# Designing a minibinder against a Kribbella DUF2188 protein

How can a small protein grip a surface that is partly oily and partly charged? The target, a DUF2188 domain-containing protein from Kribbella, presents helix and strand side by side, with nonpolar residues set among acidic ones. Covering nonpolar groups is generally favorable, but any polar group stripped of water needs a new partner.

Target sequence: MADPVELTVVQVRDGDRWRGVAVIDGRNYPDRASFDQAVMDAFDTLAELRIPSQLATRDVTATEPPSQLPAWYDYRKTLAPKGAGETE

Starting binder sequence: SRYHAIAFIVESEEEAERVQREAREVYRRIAARAARPVELEIRVRRKRGGRVLVVIFTNSEEVLRELQ

The predicted pose of the binder on its target:
């Protein structure tokens, strides 16, 4: 049996609730290691910005429609307006 | 197959150890009474300035809630 492909929803704290803001969709990654790296990158990035967050992961099939939430790396661009430059 | 994760950034290794101990204690308490297997995995990444990222993965919403 092939291993299931997973989709992770990145959620951030919004008042007393968790709001989905991005997805890490395993269907867009060449292997499990690159998917796992993206998950850890999301937490690393959000923790550095002091944004309370959690992730929720589930299985996804090839026929499921794309999420309406942005991909993690597109969302990440909106979090770092300085473009990761070293200038201050 | 359904997992949740939460992250903590703390200011020292000592604080990171306390977070891990608390997570394991919560896990043991909940797992002892759970009808289904409860899983816990902890990953740690050191950051600049002595800060530590602790990421806790679990299949249990109850464990997650107790750590928030």
């Amino acid at each position: 049996m092939a291993d299931p492909v997973e989709l992770t929803v990145v959620q951030v704290r919004d008042g007393d609730r968790w709001r989905g803001v991005a997805v890490i969709d395993g269907r867009n990654y060449p292997d499990r290691a690159s998917f796992d790296q993206a998950v850890m990158d999301a937490f690393d990035t959000l923790a550095e910005l002091r944004i309370p967050s959690q992730l929720a992961t589930r299985d996804v099939t090839a026929t499921e429609p794309p999420s309406q939430l942005p991909a993690w790396y597109d969302y990440r661009k909106t979090l770092a307006p300085k473009g990761a430059g070293e200038t201050e | 197959s359904r997992y949740h994760a939460i992250a903590f950034i703390v200011e020292s290794e000592e604080e990171a150890e306390r977070v891990q101990r608390e997570a394991r204690e919560v896990y043991r308490r909940i797992a002892a009474r759970a009808a289904r297997p409860v899983e816990l995995e902890i990953r740690v990444r050191r950051k600049r300035g002595g800060r530590v990222l602790v990421v806790i993965f679990t299949n249990s919403e109850e464990v997650l809630r107790e750590l928030q």

No experiment stands behind the structures or outcomes described here; all are computed predictions. Each variant is built from, and compared with, the best design so far, called the current lead. The first lead is the starting binder, which cannot be placed on the target with confidence.

## 1. A7P

With A7P, is the binder predicted to become less sticky toward the target?

Result: Yes, less sticky in the prediction. Binder position 7 lies in the first strand, and neither version docks reliably. Proline removes a backbone NH and may distort the strand, though no contacts are available to confirm this.

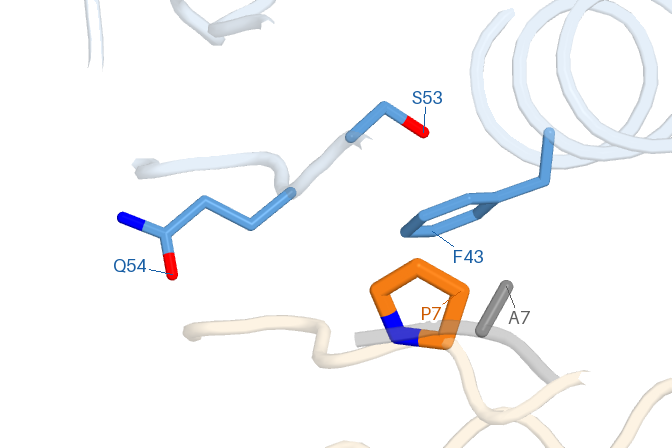
A7P with target F43, S53 and Q54, showing the old side chain in gray, the new one in orange and target residues in blue. Only one of the repeated predictions is pictured each time, with dashes for its possible hydrogen bonds; the description keeps to bonds found in a majority of the models.

## 2. A7V

Is predicted binding lost with A7V?

Result: Yes, predicted binding declines. The binder's placement remains uncertain. Valine normally suits strands, so its extra bulk is a more plausible cause than its backbone preference.

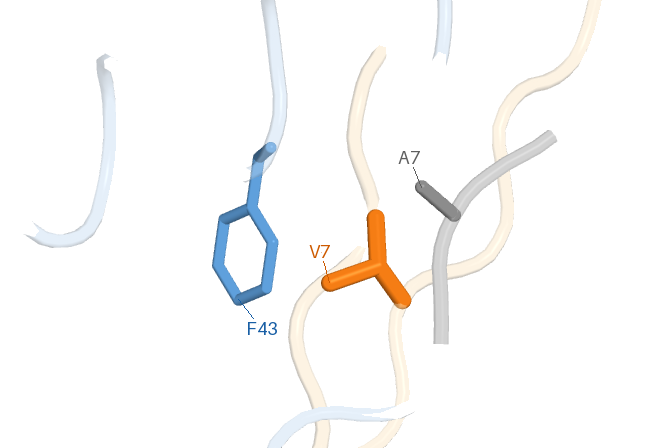
A7V shown with target F43.

## 3. R45H

Does R45H weaken or strengthen the modelled association with the target?

Result: It weakens the modelled association. In the binder's second strand, a long, positive side chain becomes a shorter, mostly neutral one. Losing that charge could matter against an acidic target, but neither design has a dependable pose to test the idea.

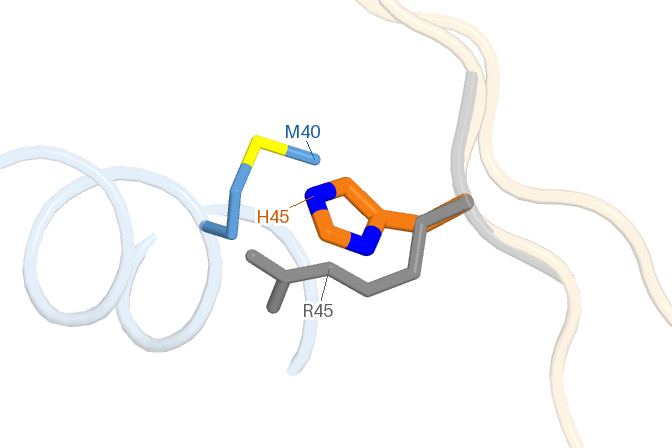
R45H shown with target M40.

## 4. I6L

Is the I6L variant expected to be less sticky toward the target?

Result: No, it is predicted to be about equally sticky. Moving the branch point of this first-strand side chain preserves its size and oiliness, and the binder still finds no clear placement. The starting design remains the current lead.

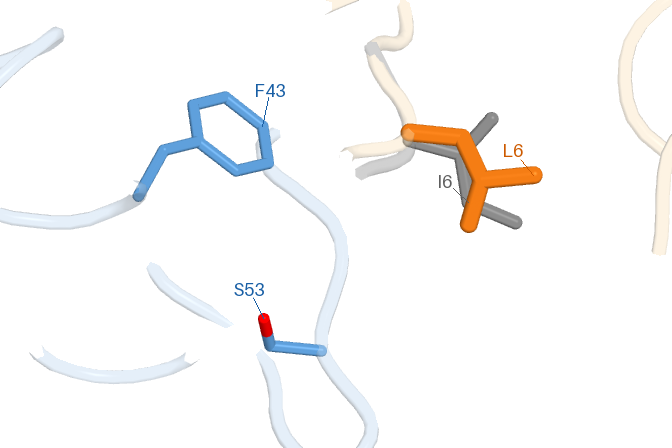
I6L shown with target F43 and S53.

## 5. A7F

Does A7F cost the design any predicted binding?

Result: Yes, computed binding declines, and the docking stays unresolved. Proline, valine and now phenylalanine all fare worse than alanine, suggesting that binder position 7 prefers a small residue.

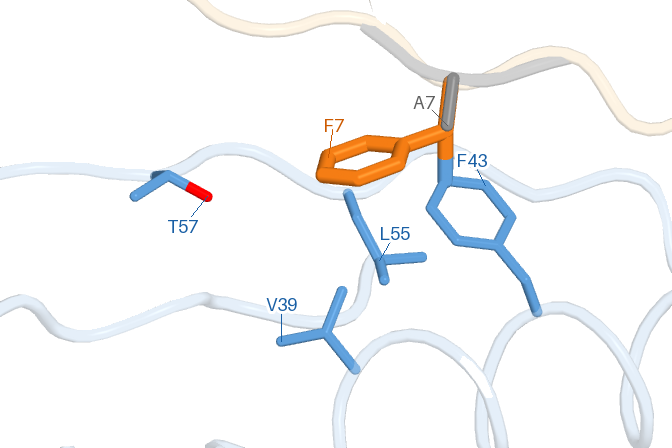
A7F shown with target V39, F43, L55 and T57.

## 6. A5W

Does A5W weaken or strengthen the predicted association?

Result: It does neither, leaving the prediction about the same. The binder lacks a reliable pose with or without this large ring on its first strand, so the tie says little about the room available at an interface. Alanine stays.

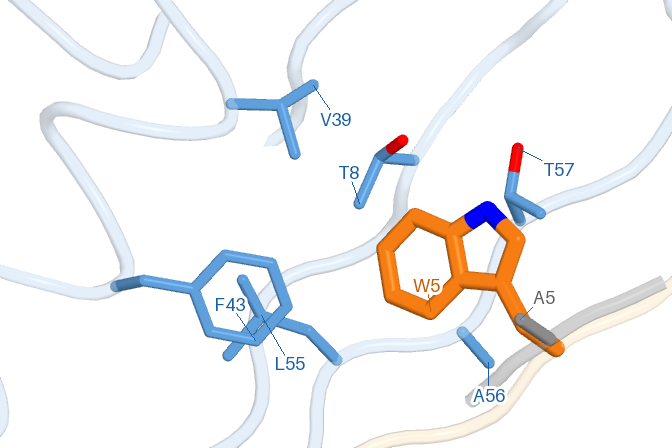
A5W shown with target T8, V39, F43, L55, A56 and T57.

## 7. Y3E

With Y3E, does the modelled binder become less sticky?

Result: No, it is predicted to become far stickier. Replacing an aromatic ring with an acidic side chain, in the loop before the first strand, gives the previously unplaced binder a confident pose. Binder E3 forms a backbone-to-backbone hydrogen bond with target T57.

That bond does not use the side chain, so it cannot fully explain the gain. Glutamate may favor a loop arrangement that lets the two backbones meet. The Y3E variant becomes the current lead.

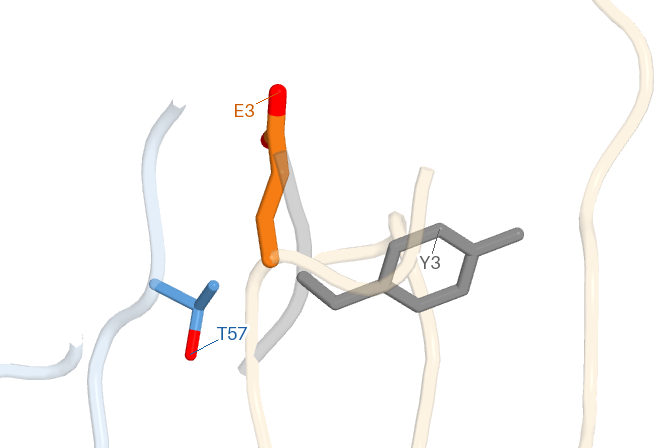
Y3E shown with target T57.

## 8. R43Y

Is computed binding lost with R43Y?

Result: Yes, computed binding declines sharply. In the current lead, R43 on the binder's second strand forms a salt bridge with target D36 and rests against target M40. With tyrosine, the binder no longer docks convincingly. Arginine probably suits this spot because it offers both a charged tip for the acid and a hydrocarbon stem for the methionine.

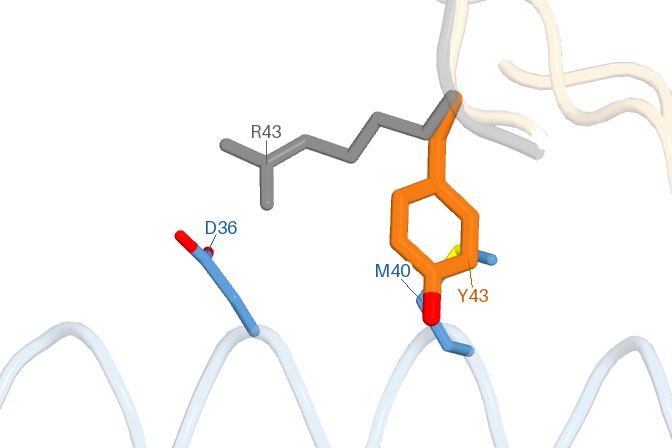
R43Y shown with target D36 and M40.

## 9. F57R

Does F57R weaken or strengthen the computed association?

Result: It greatly weakens the computed association. F57, on the binder's third strand, lies against target V39, whereas the arginine variant has no trustworthy placement. The likely cost is putting a strongly hydrated charge where a nonpolar ring meets a nonpolar partner.

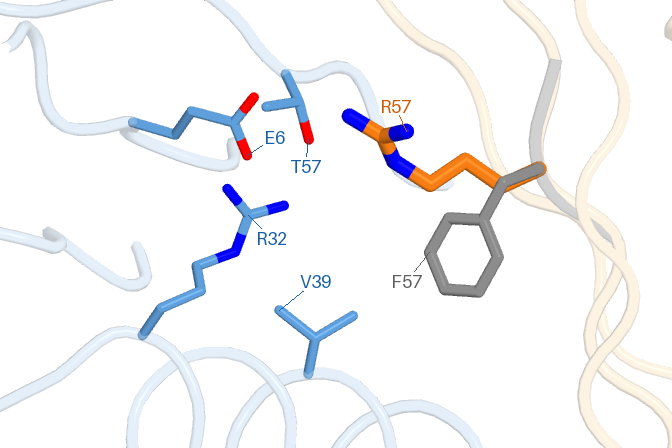
F57R shown with target E6, R32, V39 and T57.

## 10. E3T

Is the binder predicted to be less sticky with E3T?

Result: Yes, less sticky in the model. Threonine keeps the backbone hydrogen bond to target T57, but contacts change elsewhere. Binder R45 loses its salt bridge with target D41, and binder R2 no longer sits near the similarly charged target R32.

The lost attraction may outweigh the relieved repulsion, which would mean that the side chain at position 3 influences how the wider interface settles. The current lead keeps E3.

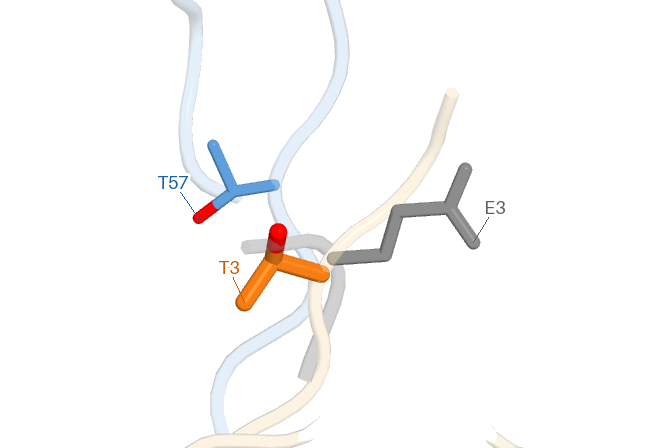
E3T shown with target T57.

## 11. V55T

Is modelled binding lost with V55T?

Result: Yes, modelled binding falls steeply. V55, on the binder's third strand, nestles against target M40 and F43; with threonine, the pose becomes uncertain. The two side chains have nearly the same shape, with a hydroxyl replacing a methyl, so polarity on an oily patch is the probable cause.

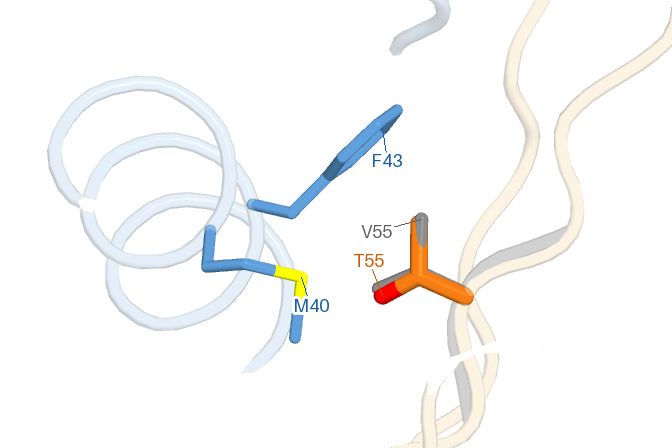
V55T shown with target M40 and F43.

## 12. I9L

Does I9L weaken or strengthen the predicted association?

Result: It greatly strengthens the predicted association. Binder position 9, in the first strand, touches target A47 and E48 both before and after, so the contacts alone do not explain the gain. Leucine branches farther from the backbone and may fit this part of the helix more comfortably. The current lead is now Y3E+I9L.

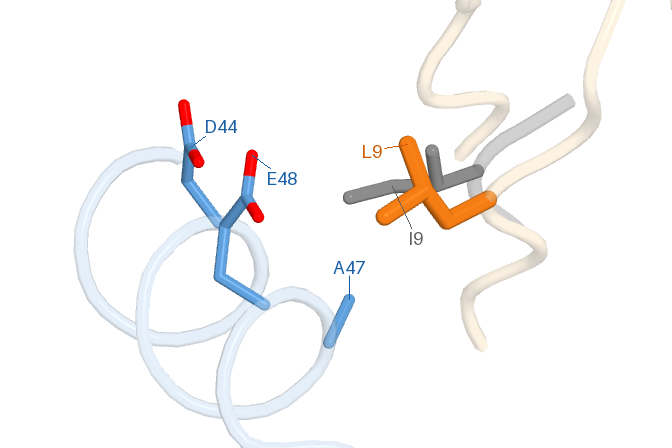
I9L shown with target D44, A47 and E48.

## 13. F57R

With L9 now in place, is F57R expected to make the binder less sticky?

Result: Yes, far less sticky by prediction. Binder F57 still contacts target V39 in the current lead, and arginine again leaves the docking unresolved. The same outcome in two backgrounds supports a need for nonpolar contact here.

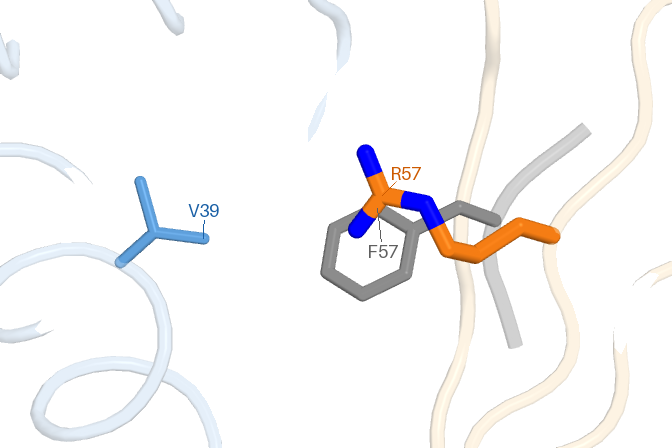
F57R shown with target V39.

## 14. A5L

Is predicted binding lost with A5L?

Result: Yes, predicted binding drops heavily. Binder A5 sits against target F43 while its backbone hydrogen-bonds to that of target L55. The leucine variant cannot be placed reliably, perhaps because its bulk pushes the backbones apart. The neutral outcome of the larger A5W is compatible with this, since the starting binder has no settled interface to disrupt.

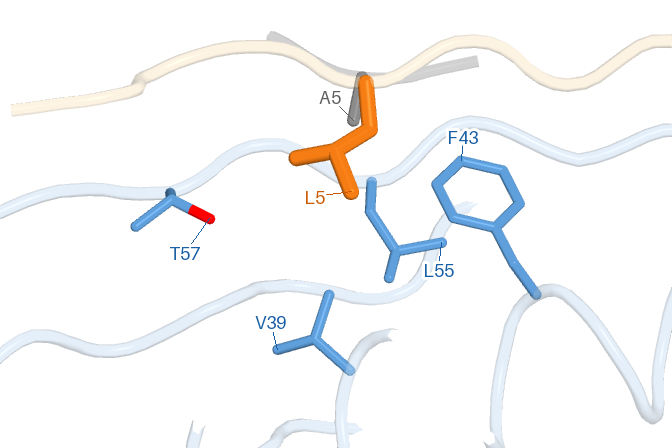
A5L shown with target V39, F43, L55 and T57.

## 15. I6P

Does I6P weaken or strengthen the modelled association?

Result: It severely weakens the modelled association. Binder I6 only grazes target F43 and S53, yet proline leaves no dependable pose. Given such light contact, and the tolerance of leucine in the starting binder, the damage probably comes from disturbing the backbone of the first strand.

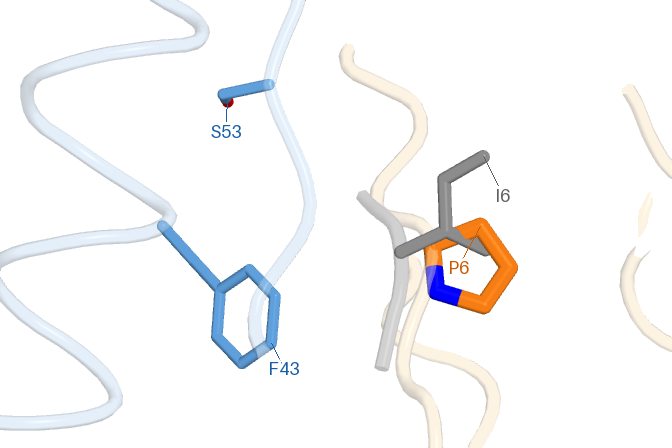
I6P shown with target F43 and S53.

## 16. A5S

With A5S, is the binder predicted to become less sticky?

Result: No, it becomes stickier in the prediction. Like alanine, binder S5 touches target F43 and makes a backbone hydrogen bond with target L55. Serine seems small enough to fit where leucine does not, although the unchanged contacts leave its advantage over alanine unexplained. The substitution is kept.

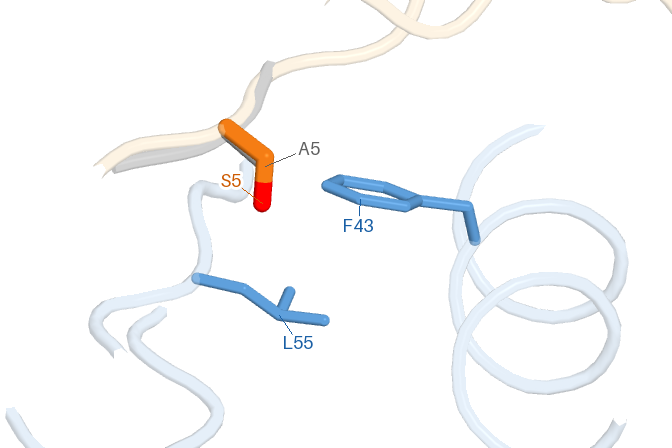
A5S shown with target F43 and L55.

## What this target wants from a binder

The best design overall is Y3E+A5S+I9L. It has a confidently modelled interface and is predicted to bind far better than the starting binder.

Final binder sequence: SREHSIAFLVESEEEAERVQREAREVYRRIAARAARPVELEIRVRRKRGGRVLVVIFTNSEEVLRELQ

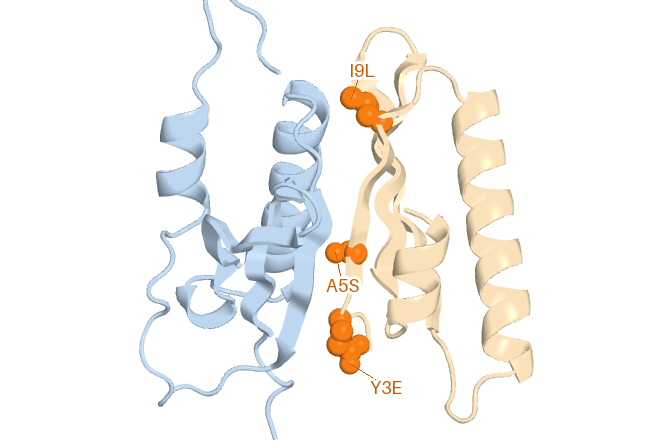
The whole final complex, with the target in pale blue, the binder in pale orange and the side chains changed by Y3E+A5S+I9L as orange spheres.

The predictions favor a binder that pairs its backbone with the target's strand, with binder E3 bonded to target T57 and binder S5 to target L55. Glutamate is the best residue tried at position 3. Positions 5 and 7 both face target F43 and do best when small, as serine and alanine respectively.

They also favor nonpolar contacts along the target's helix. Binder F57 meets target V39, binder V55 meets target M40 and F43, and binder L53, which is never varied, meets target F43 and D44. At binder position 9, leucine is preferred over isoleucine against target A47 and E48.

Around that patch, positive side chains answer the target's acids. Binder R43 pairs with target D36, and binder R45 with target D41 and D44. Further salt bridges, untested by substitution, join binder R2 to target E6 and D36, binder K47 to target D44 and E48, and binder R51 to target E48.

The predictions argue against proline in the binder's first strand, bulk at positions 5 and 7, polar or charged replacements for V55 and F57, and giving up the arginines at positions 43 and 45.